# Antibody mutations at the surface of YdcR

The target is YdcR, a putative helix-turn-helix transcriptional regulator from Pseudonocardiaceae. The sequence shown may cover just one domain.

Target sequence: MDANTAGMAVYERVAESIREDIRAGVLKPGDKLPGNRDLAEKYDVALGTAQKALRRLQDDGWLTATPAVGVFVNELPAETDRLDVAAELRELRQAVADLTERVQRIEEGTGES

Starting antibody Fv: VH: QVQLQESGPGLVKPSETLSLTCTVSGFPVGERSWHWVRQAPGKGLEWLGVIEDERETEYNTPFTSRLTISVDTSKNQFSLKLSSVTAADTAVYYCARGNSGLLSHWGQGTLVTVSS VL: EIVLTQSPDFQSVTPKEKVTITCRASQSVEDELHWYQQKPDQSPKLLIKHASTLESGIPSRFSGSGSGTDFTLTINSLEAEDAATYYCQQVFNDQTTFGQGTKLEIK

This is the structural model for those sequences.
């Protein structure tokens, strides 16, 4: 048995599967999700696990629950947000590089002084 | 028709590892979920754990440090290993096919005795 | 952990009588409760799923009811072959549990 597969909670795996369906357009913005039991049967998990996955997706902004009506898929991020991610990754990489240099100077100054 | 059959040693020494295999016929072990349940003599049913999608496991909390469930799709089997056994682990062990925890098909059960 | 408590633990019954077995959950399991029958020296067999749905091939004298925390299994006209131990199981969470069992014997 591969001990390295331990650790992902079952509800997190279900949540990721739903995110993949949203990204792929299988679930479109505005779509109503199947009921909790239907999702539990689809993913072969306990009802409470399906509920927890949906709660996580709501908390993370993927879904919106309307009491007594259902759970609905939110709008996807705008095109400019996707382009900005690449720019933000470049900025983050630069910030990490700069911070790394600053830490090295502190460590060298401490050891040399 | 789906059939499940447990196999393995009926006698295990204390502190050793209990190892059982469930052979599945008529349904691929890579689909649905597969459970182990045990029953000590004269006692009730105790759920041990489940594996689904060939590698996603959930174990009953008291067993998390001792229990491993695995799948061998080439033989259409799934297995149980329970380490560091004591007399309290003496039981009939059942394998079962599940769907969202509902256990629709059961093996016939195999008695494992832990003899000190 | 969701604990299921069955009542009674044991009941000696006469054929043709109505038998009622209860299962109480320590917290709501909605309708995610199943009933199993286990005859002596046999594997458990699914009787009732989702509190009230009769499994295919199970005689209509069996029925189930309840939701939330209180559930009932009913055998409306007991037959001799119904002598067995009955278990409820909650599957609401990923730590499924069984009740302690109710043993029915024929007088």
């Amino acid at each position: 048995m591969d001990a390295n597969t331990a650790g992902m909670a079952v509800y997190e795996r279900v949540a990721e599967s739903i995110r993949e369906d949203i990204r792929a357009g299988v679930l479109k913005p505005g779509d109503k999700l199947p009921g909790n039991r239907d999702l539990a049967e689809k993913y072969d998990v306990a009802l409470g696990t399906a509920q927890k996955a949906l709660r996580r997706l709501q908390d993370d902004g993927w879904l919106t629950a309307t009491p007594a009506v259902g759970v609905f898929v939110n709008e996807l991020p705008a095109e400019t947000d996707r382009l900005d991610v690449a720019a933000e990754l470049r900025e983050l990489r630069q910030a990490v590089a700069d911070l790394t240099e600053r830490v090295q100077r502190i460590e060298e100054g401490t050891g040399e002084s | 028709q789906v059939q499940l059959q447990e196999s393995g040693p009926g006698l295990v020494k204390p502190s050793e590892t209990l190892s059982l295999t469930c052979t599945v016929s008529g349904f691929p072990v890579g689909e649905r979920s597969w459970h182990w349940v045990r029953q000590a003599p004269g006692k009730g049913l105790e759920w041990l754990g489940v594996i689904e999608d060939e590698r996603e496991t959930e174990y009953n909390t008291p067993f998390t440090s001792r229990l491993t469930i695995s799948v061998d799709t080439s033989k259409n089997q799934f297995s149980l290993k329970l380490s560091s056994v004591t007399a309290a682990d003496t039981a009939v062990y059942y394998c079962a096919r599940g769907n969202s925890g509902l256990l629709s098909h059961w093996g016939q059960g195999t008695l494992v005795t832990v003899s000190s | 952990e969701i604990v299921l408590t069955q009542s009674p633990d044991f009941q000696s019954v006469t054929p043709k009588e109505k038998v009622t077995i209860t299962c109480r959950a320590s917290q709501s399991v909605e309708d995610e409760l199943h009933w199993y029958q286990q005859k002596p020296d046999q594997s458990p067999k699914l009787l009732i799923k989702h509190a009230s749905t009769l499994e295919s091939g199970i005689p209509s004298r069996f029925s189930g009811s309840g939701s939330g925390t209180d559930f009932t299994l009913t055998i409306n006209s007991l037959e001799a072959e119904d002598a067995a131990t009955y278990y409820c199981q909650q599957v609401f969470n990923d730590q499924t549990t069984f009740g302690q069992g109710t043993k029915l014997e024929i007088k």

The site on YdcR combines helical and loop residues. It includes basic R13 and R37 and a stretch from A40 to Q51 that mixes charged, polar and nonpolar side chains.

None of these antibodies has been made or assayed, and all structures and binding effects are predictions. Numbering runs sequentially along each chain. Each design is built on and compared with the reference, the best design so far. Initially this is the starting Fv, which cannot be placed confidently on the target.

## Design 1

Q: What do heavy-chain T57W and S100R do together?

A: They give a predicted loss. Small hydroxyl side chains in CDR-H2 and CDR-H3 become bulky ones, but without a reliable pose, contacts cannot explain the result.

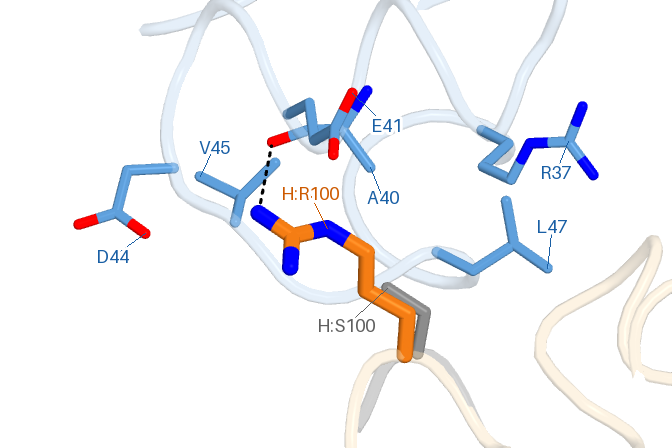
Heavy-chain S100R (old side chain gray, new orange) is shown near target R37, E41 and D44 (blue), with the old binder laid onto the new pose. The close-ups each come from a single predicted structure, whose polar contacts are dashed; the text counts only contacts that most of the models share.

## Design 2

Q: How does heavy-chain D53Y fare?

A: The result is a predicted loss. An aromatic ring replaces an acid in CDR-H2, and the binding mode stays uncertain.

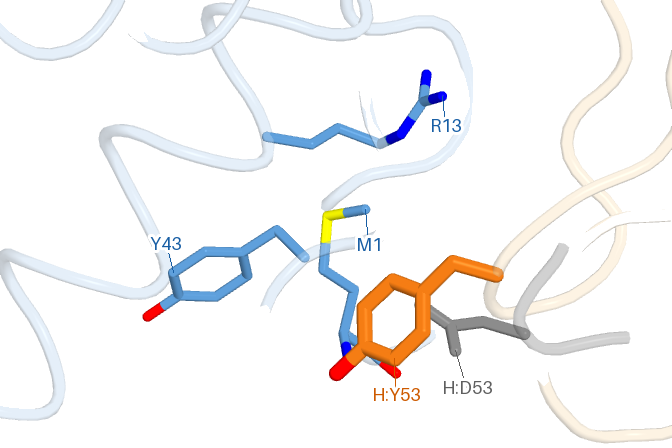
Heavy-chain D53Y is shown with target M1, R13 and Y43.

## Design 3

Q: What follows from heavy-chain E52N with light-chain F92E?

A: A loss is predicted. CDR-H2 gives up a negative charge while CDR-L3 acquires one, and no dependable pose shows which matters.

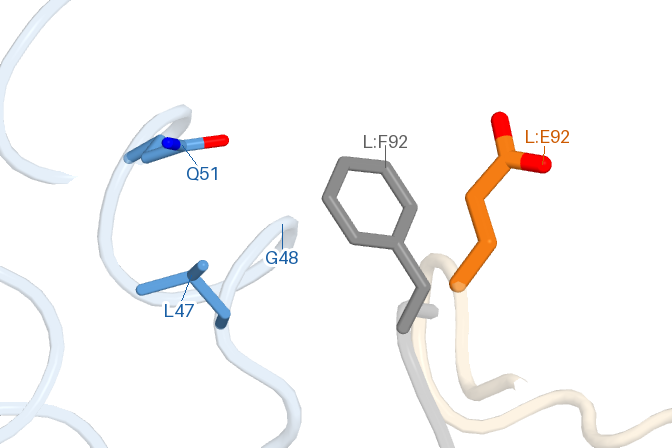
Light-chain F92E appears beside target L47, G48 and Q51.

## Design 4

Q: What is the effect of heavy-chain S100K?

A: It brings a predicted loss. A long, basic side chain seems less suitable than serine at this CDR-H3 position, though its contacts are unresolved.

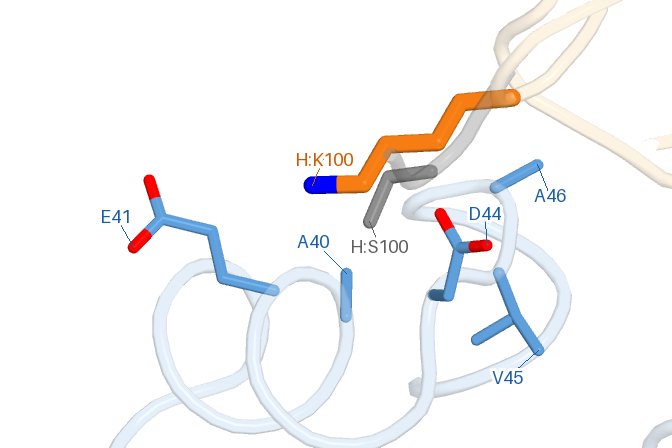
Heavy-chain S100K is drawn with target A40, E41 and D44.

## Design 5

Q: How do heavy-chain R32Y and R55N compare with the reference?

A: The pair yields a predicted loss. CDR-H1 and CDR-H2 each shed a positive charge, but the pose is too uncertain to supply a reason.

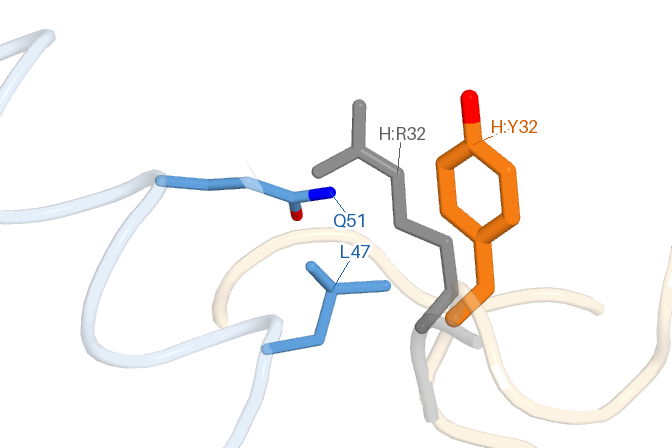
Heavy-chain R32Y appears near target L47 and Q51, with the old binder overlaid on the new pose.

## Design 6

Q: What happens with heavy-chain G98Y?

A: There is a predicted loss. A large ring in place of glycine could crowd or stiffen CDR-H3, although no trustworthy pose confirms this.

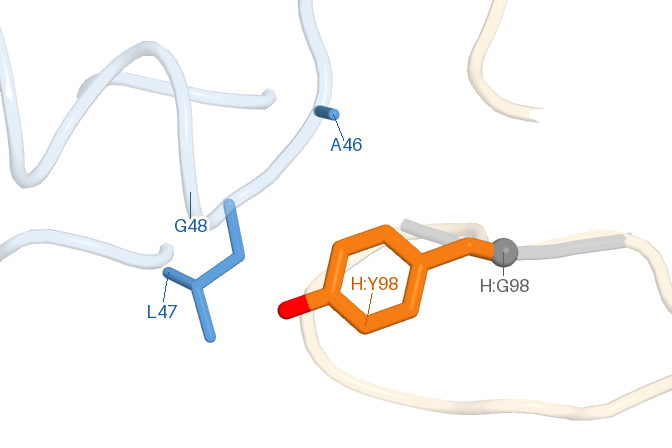
Heavy-chain G98Y is shown near target A46, L47 and G48, with the old binder superimposed on the new pose.

## Design 7

Q: What comes of pairing heavy-chain E52F with light-chain F92E?

A: Predicted binding is about unchanged, so the reference stays. CDR-H2 trades an acid for a ring and CDR-L3 does the reverse, leaving the pose unsettled.

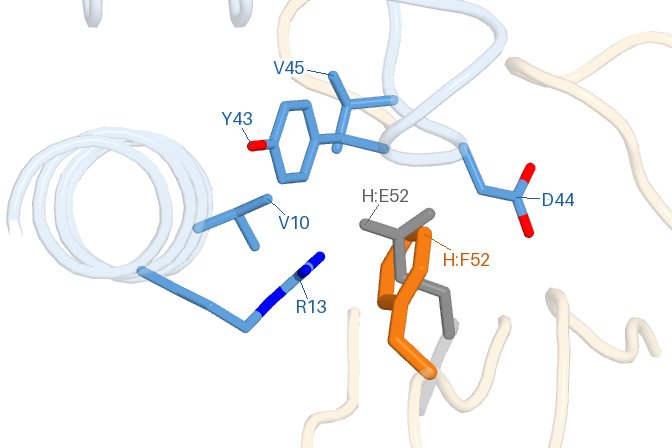
Heavy-chain E52F is drawn with target V10, D44 and V45.

## Design 8

Q: How do light-chain E32M and H50E fare?

A: Together they produce a predicted loss. An acid leaves CDR-L1 and another enters CDR-L2, with no reliable contacts to interpret.

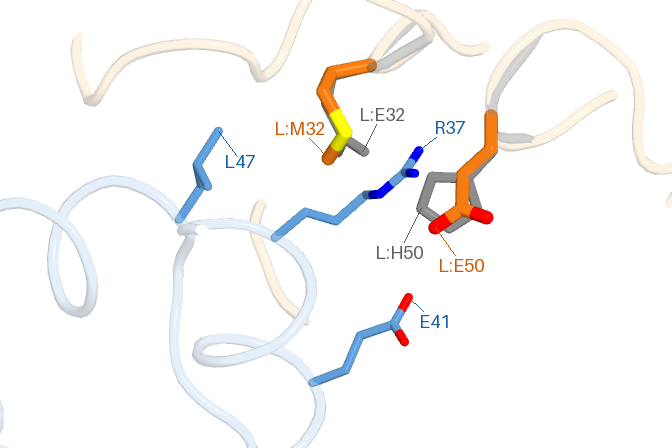
Light-chain E32M and H50E appear near target R37, E41 and L47, with the old binder overlaid on the new pose.

## Design 9

Q: What does heavy-chain E52F do alone?

A: It gives a predicted gain and becomes the reference. The Fv now has a confident pose, with heavy-chain F52 resting against target V10, D44 and V45. A ring plausibly suits the two valines better than glutamate, which D44 might also repel. Comparison with design 7 suggests that light-chain F92E cancels this benefit.

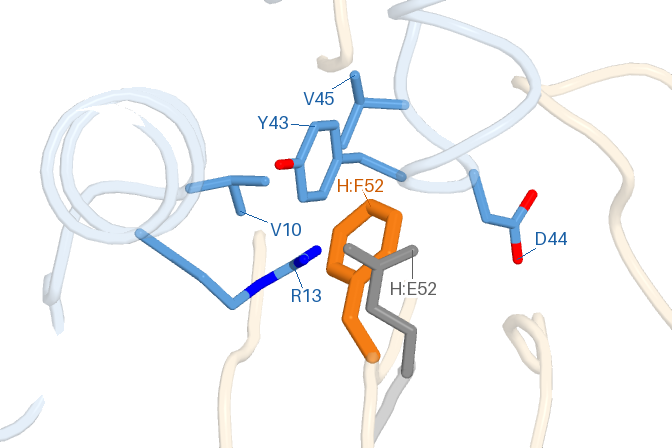
Heavy-chain E52F is shown among target V10, R13, Y43, D44 and V45.

## Design 10

Q: What follows from heavy-chain S33R and S100Y?

A: A large loss is predicted. In the reference, both serines, in CDR-H1 and CDR-H3, hydrogen-bond to target D44, and heavy-chain S100 also bonds to the backbone of target A40 and V45. With the mutations, the pose becomes uncertain. Bulky side chains probably disrupt this close polar fit, though neither can be blamed alone.

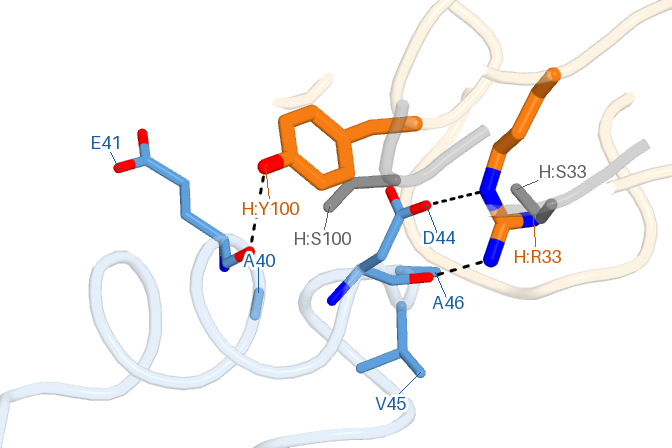
Heavy-chain S33R and S100Y appear with target A40, D44 and V45.

## Design 11

Q: What is the effect of heavy-chain D53L with E56S?

A: The predicted gain is large, and both mutations enter the reference. The two CDR-H2 acids give up salt bridges to target R13. Leucine now lies against target Y43 and D44, while serine still touches R13. New packing and less crowding of negative charge may outweigh the lost bridges, but each mutation's share is unknown.

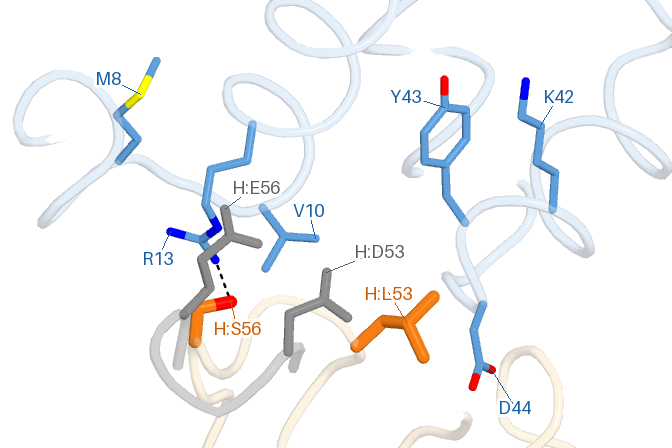
Heavy-chain D53L and E56S are drawn with target R13, Y43 and D44.

## Design 12

Q: How do heavy-chain R32K and E54D fare?

A: They bring a predicted gain and are carried forward. In CDR-H1, lysine forms a salt bridge with target D44, which arginine only grazes. In CDR-H2, aspartate turns simple contact with target R13 into a salt bridge and also meets target M1. Both charges are conserved, so better geometry likely explains the pair's effect.

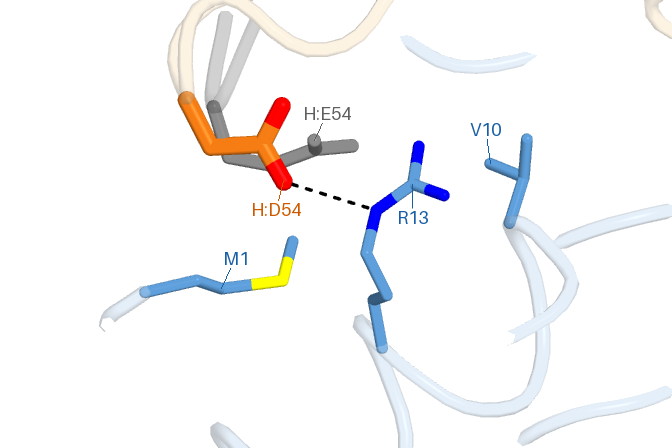
Heavy-chain E54D is shown with target M1, V10 and R13.

## Design 13

Q: What does heavy-chain G98R do?

A: It causes a large predicted loss. Glycine only brushes target D44, whereas arginine contacts target V45 and A46 and bonds to the V45 backbone. Heavy-chain S33 also gains a bond to the target D44 backbone. However, heavy-chain K32 loses its salt bridge, and heavy-chain S100 loses hydrogen bonds to target A40 and D44. The added bulk appears to displace more valuable contacts than it creates.

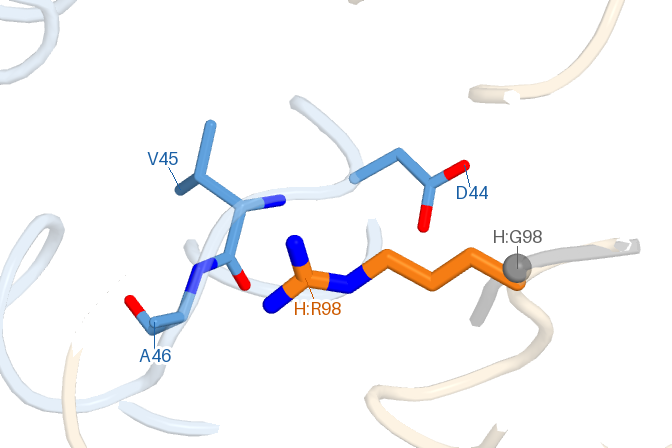
Heavy-chain G98R appears beside target D44, V45 and A46.

## Design 14

Q: What happens with heavy-chain L53W and D54Q?

A: The outcome is a predicted loss. Both new residues hydrogen-bond to the backbone of target Y43, and glutamine touches target R13. These contacts apparently fail to replace leucine's packing and aspartate's salt bridge together.

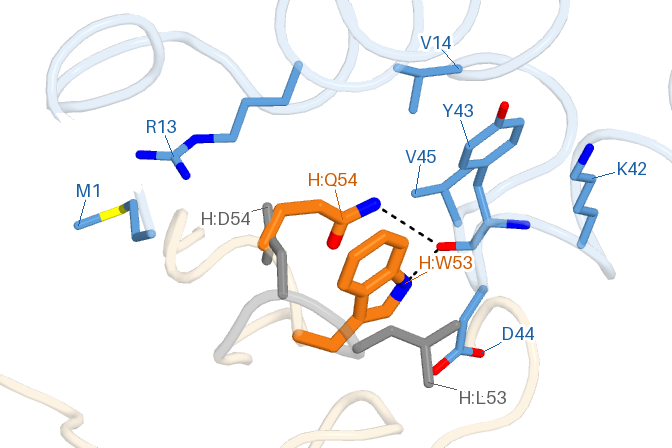
Heavy-chain L53W and D54Q are shown with target R13, Y43 and D44.

## Design 15

Q: How does light-chain D31Y compare with the reference?

A: Predicted binding stays roughly level, and the mutation is not kept. This CDR-L1 aspartate forms a salt bridge with target R37, while tyrosine finds no lasting contact. The bridge seems dispensable, perhaps because light-chain E32 also pairs with R37.

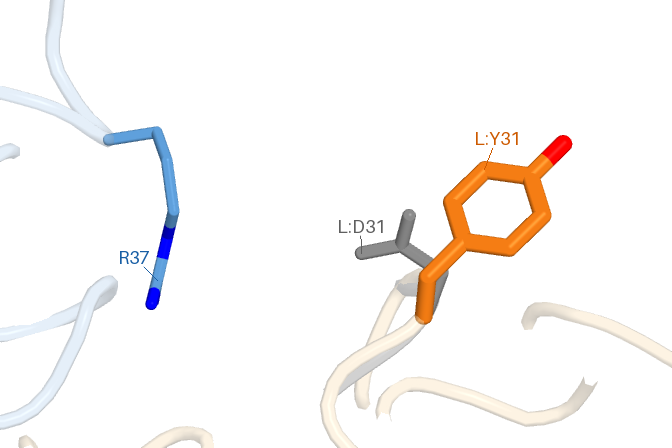
Light-chain D31Y is drawn with target R37.

## Design 16

Q: What comes of heavy-chain D54N with S56Q?

A: Neither a clear gain nor a clear loss is predicted, so the reference stands. Asparagine loses the salt bridge to target R13 and only skims it and M1. Glutamine trades serine's hydrogen bond to R13 for one to the target M8 backbone, and leans on target V10 and R13. The changes may offset each other.

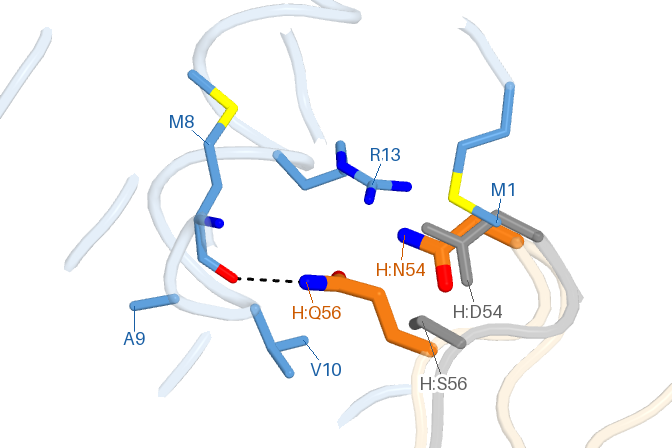
Heavy-chain D54N and S56Q appear with target M1, M8, V10 and R13.

## Design 17

Q: What do heavy-chain L53N and light-chain D94E do together?

A: Little change is predicted, and neither is retained. Asparagine gives up leucine's contacts with target Y43 and D44, and heavy-chain F52 loses touch with target V45. In CDR-L3, glutamate preserves the hydrogen bonds to target T49 and the A46 backbone and adds packing against T49, which may compensate.

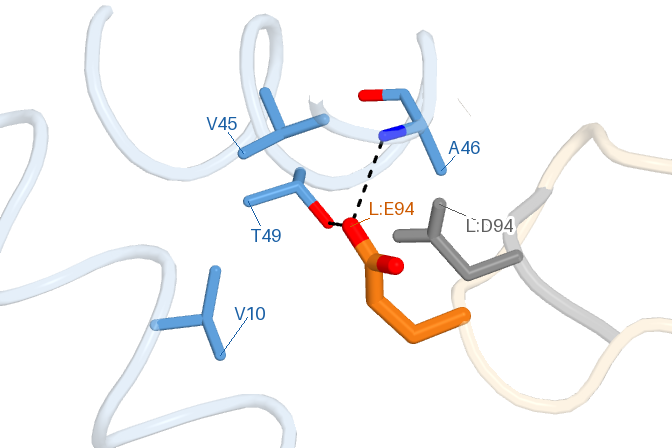
Light-chain D94E is shown with target V45, A46 and T49.

## Design 18

Q: What is the effect of light-chain E32L?

A: A large predicted loss results. Leucine maintains contact with target L47 but cannot form glutamate's salt bridge to target R37, and light-chain F92 loses contact with target Q51. This CDR-L1 charge probably helps anchor the light chain.

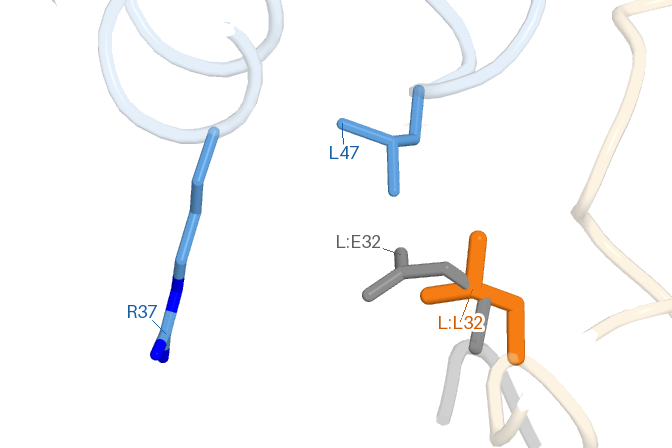
Light-chain E32L appears with target R37 and L47.

## The resulting antibody

Design 12 is the best overall, with a confidently modelled interface and a large predicted gain over the start. It carries heavy-chain R32K, E52F, D53L, E54D and E56S.

Final sequence: VH: QVQLQESGPGLVKPSETLSLTCTVSGFPVGEKSWHWVRQAPGKGLEWLGVIFLDRSTEYNTPFTSRLTISVDTSKNQFSLKLSSVTAADTAVYYCARGNSGLLSHWGQGTLVTVSS VL: EIVLTQSPDFQSVTPKEKVTITCRASQSVEDELHWYQQKPDQSPKLLIKHASTLESGIPSRFSGSGSGTDFTLTINSLEAEDAATYYCQQVFNDQTTFGQGTKLEIK

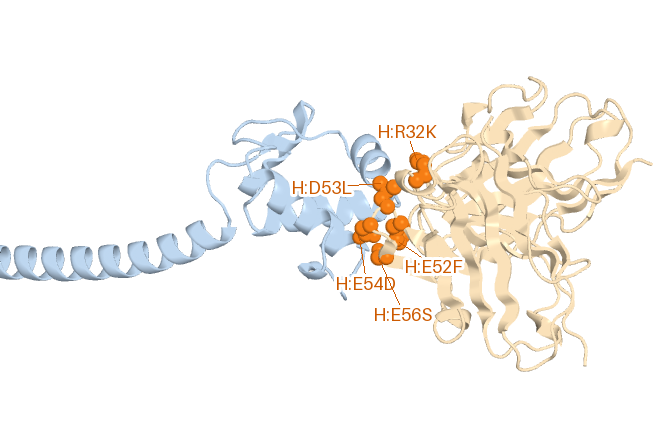
The final complex shows the target in pale blue and the binder in pale orange, with side chains that differ from the start as orange spheres.

## What YdcR wants from a binder

The predictions favor an aromatic heavy-chain F52 against target V10 and V45. Around target D44, they favor a basic heavy-chain K32 and small hydrogen-bonding residues at heavy-chain S33 and S100, with glycine at heavy-chain position 98.

Nearby, heavy-chain L53 covers target Y43, while heavy-chain D54 and S56 offer target R13 an acid and a hydroxyl. These three arrive in paired mutations and can be replaced in some combinations, so they look like softer preferences.

On the light chain, the predictions favor acidic E32 facing target R37, aromatic F92 against target G48 and Q51, and a hydrogen-bonding acid at position 94 near target A46 and T49.

They argue against bulk at heavy-chain position 98, an acid at light-chain position 92 and removal of the charge at light-chain position 32. Large side chains at heavy-chain position 100 also fare poorly, though only lysine is tried alone. Salt bridges need judging individually: light-chain D31 and E32 both pair with target R37, yet only D31 is replaced without a predicted loss.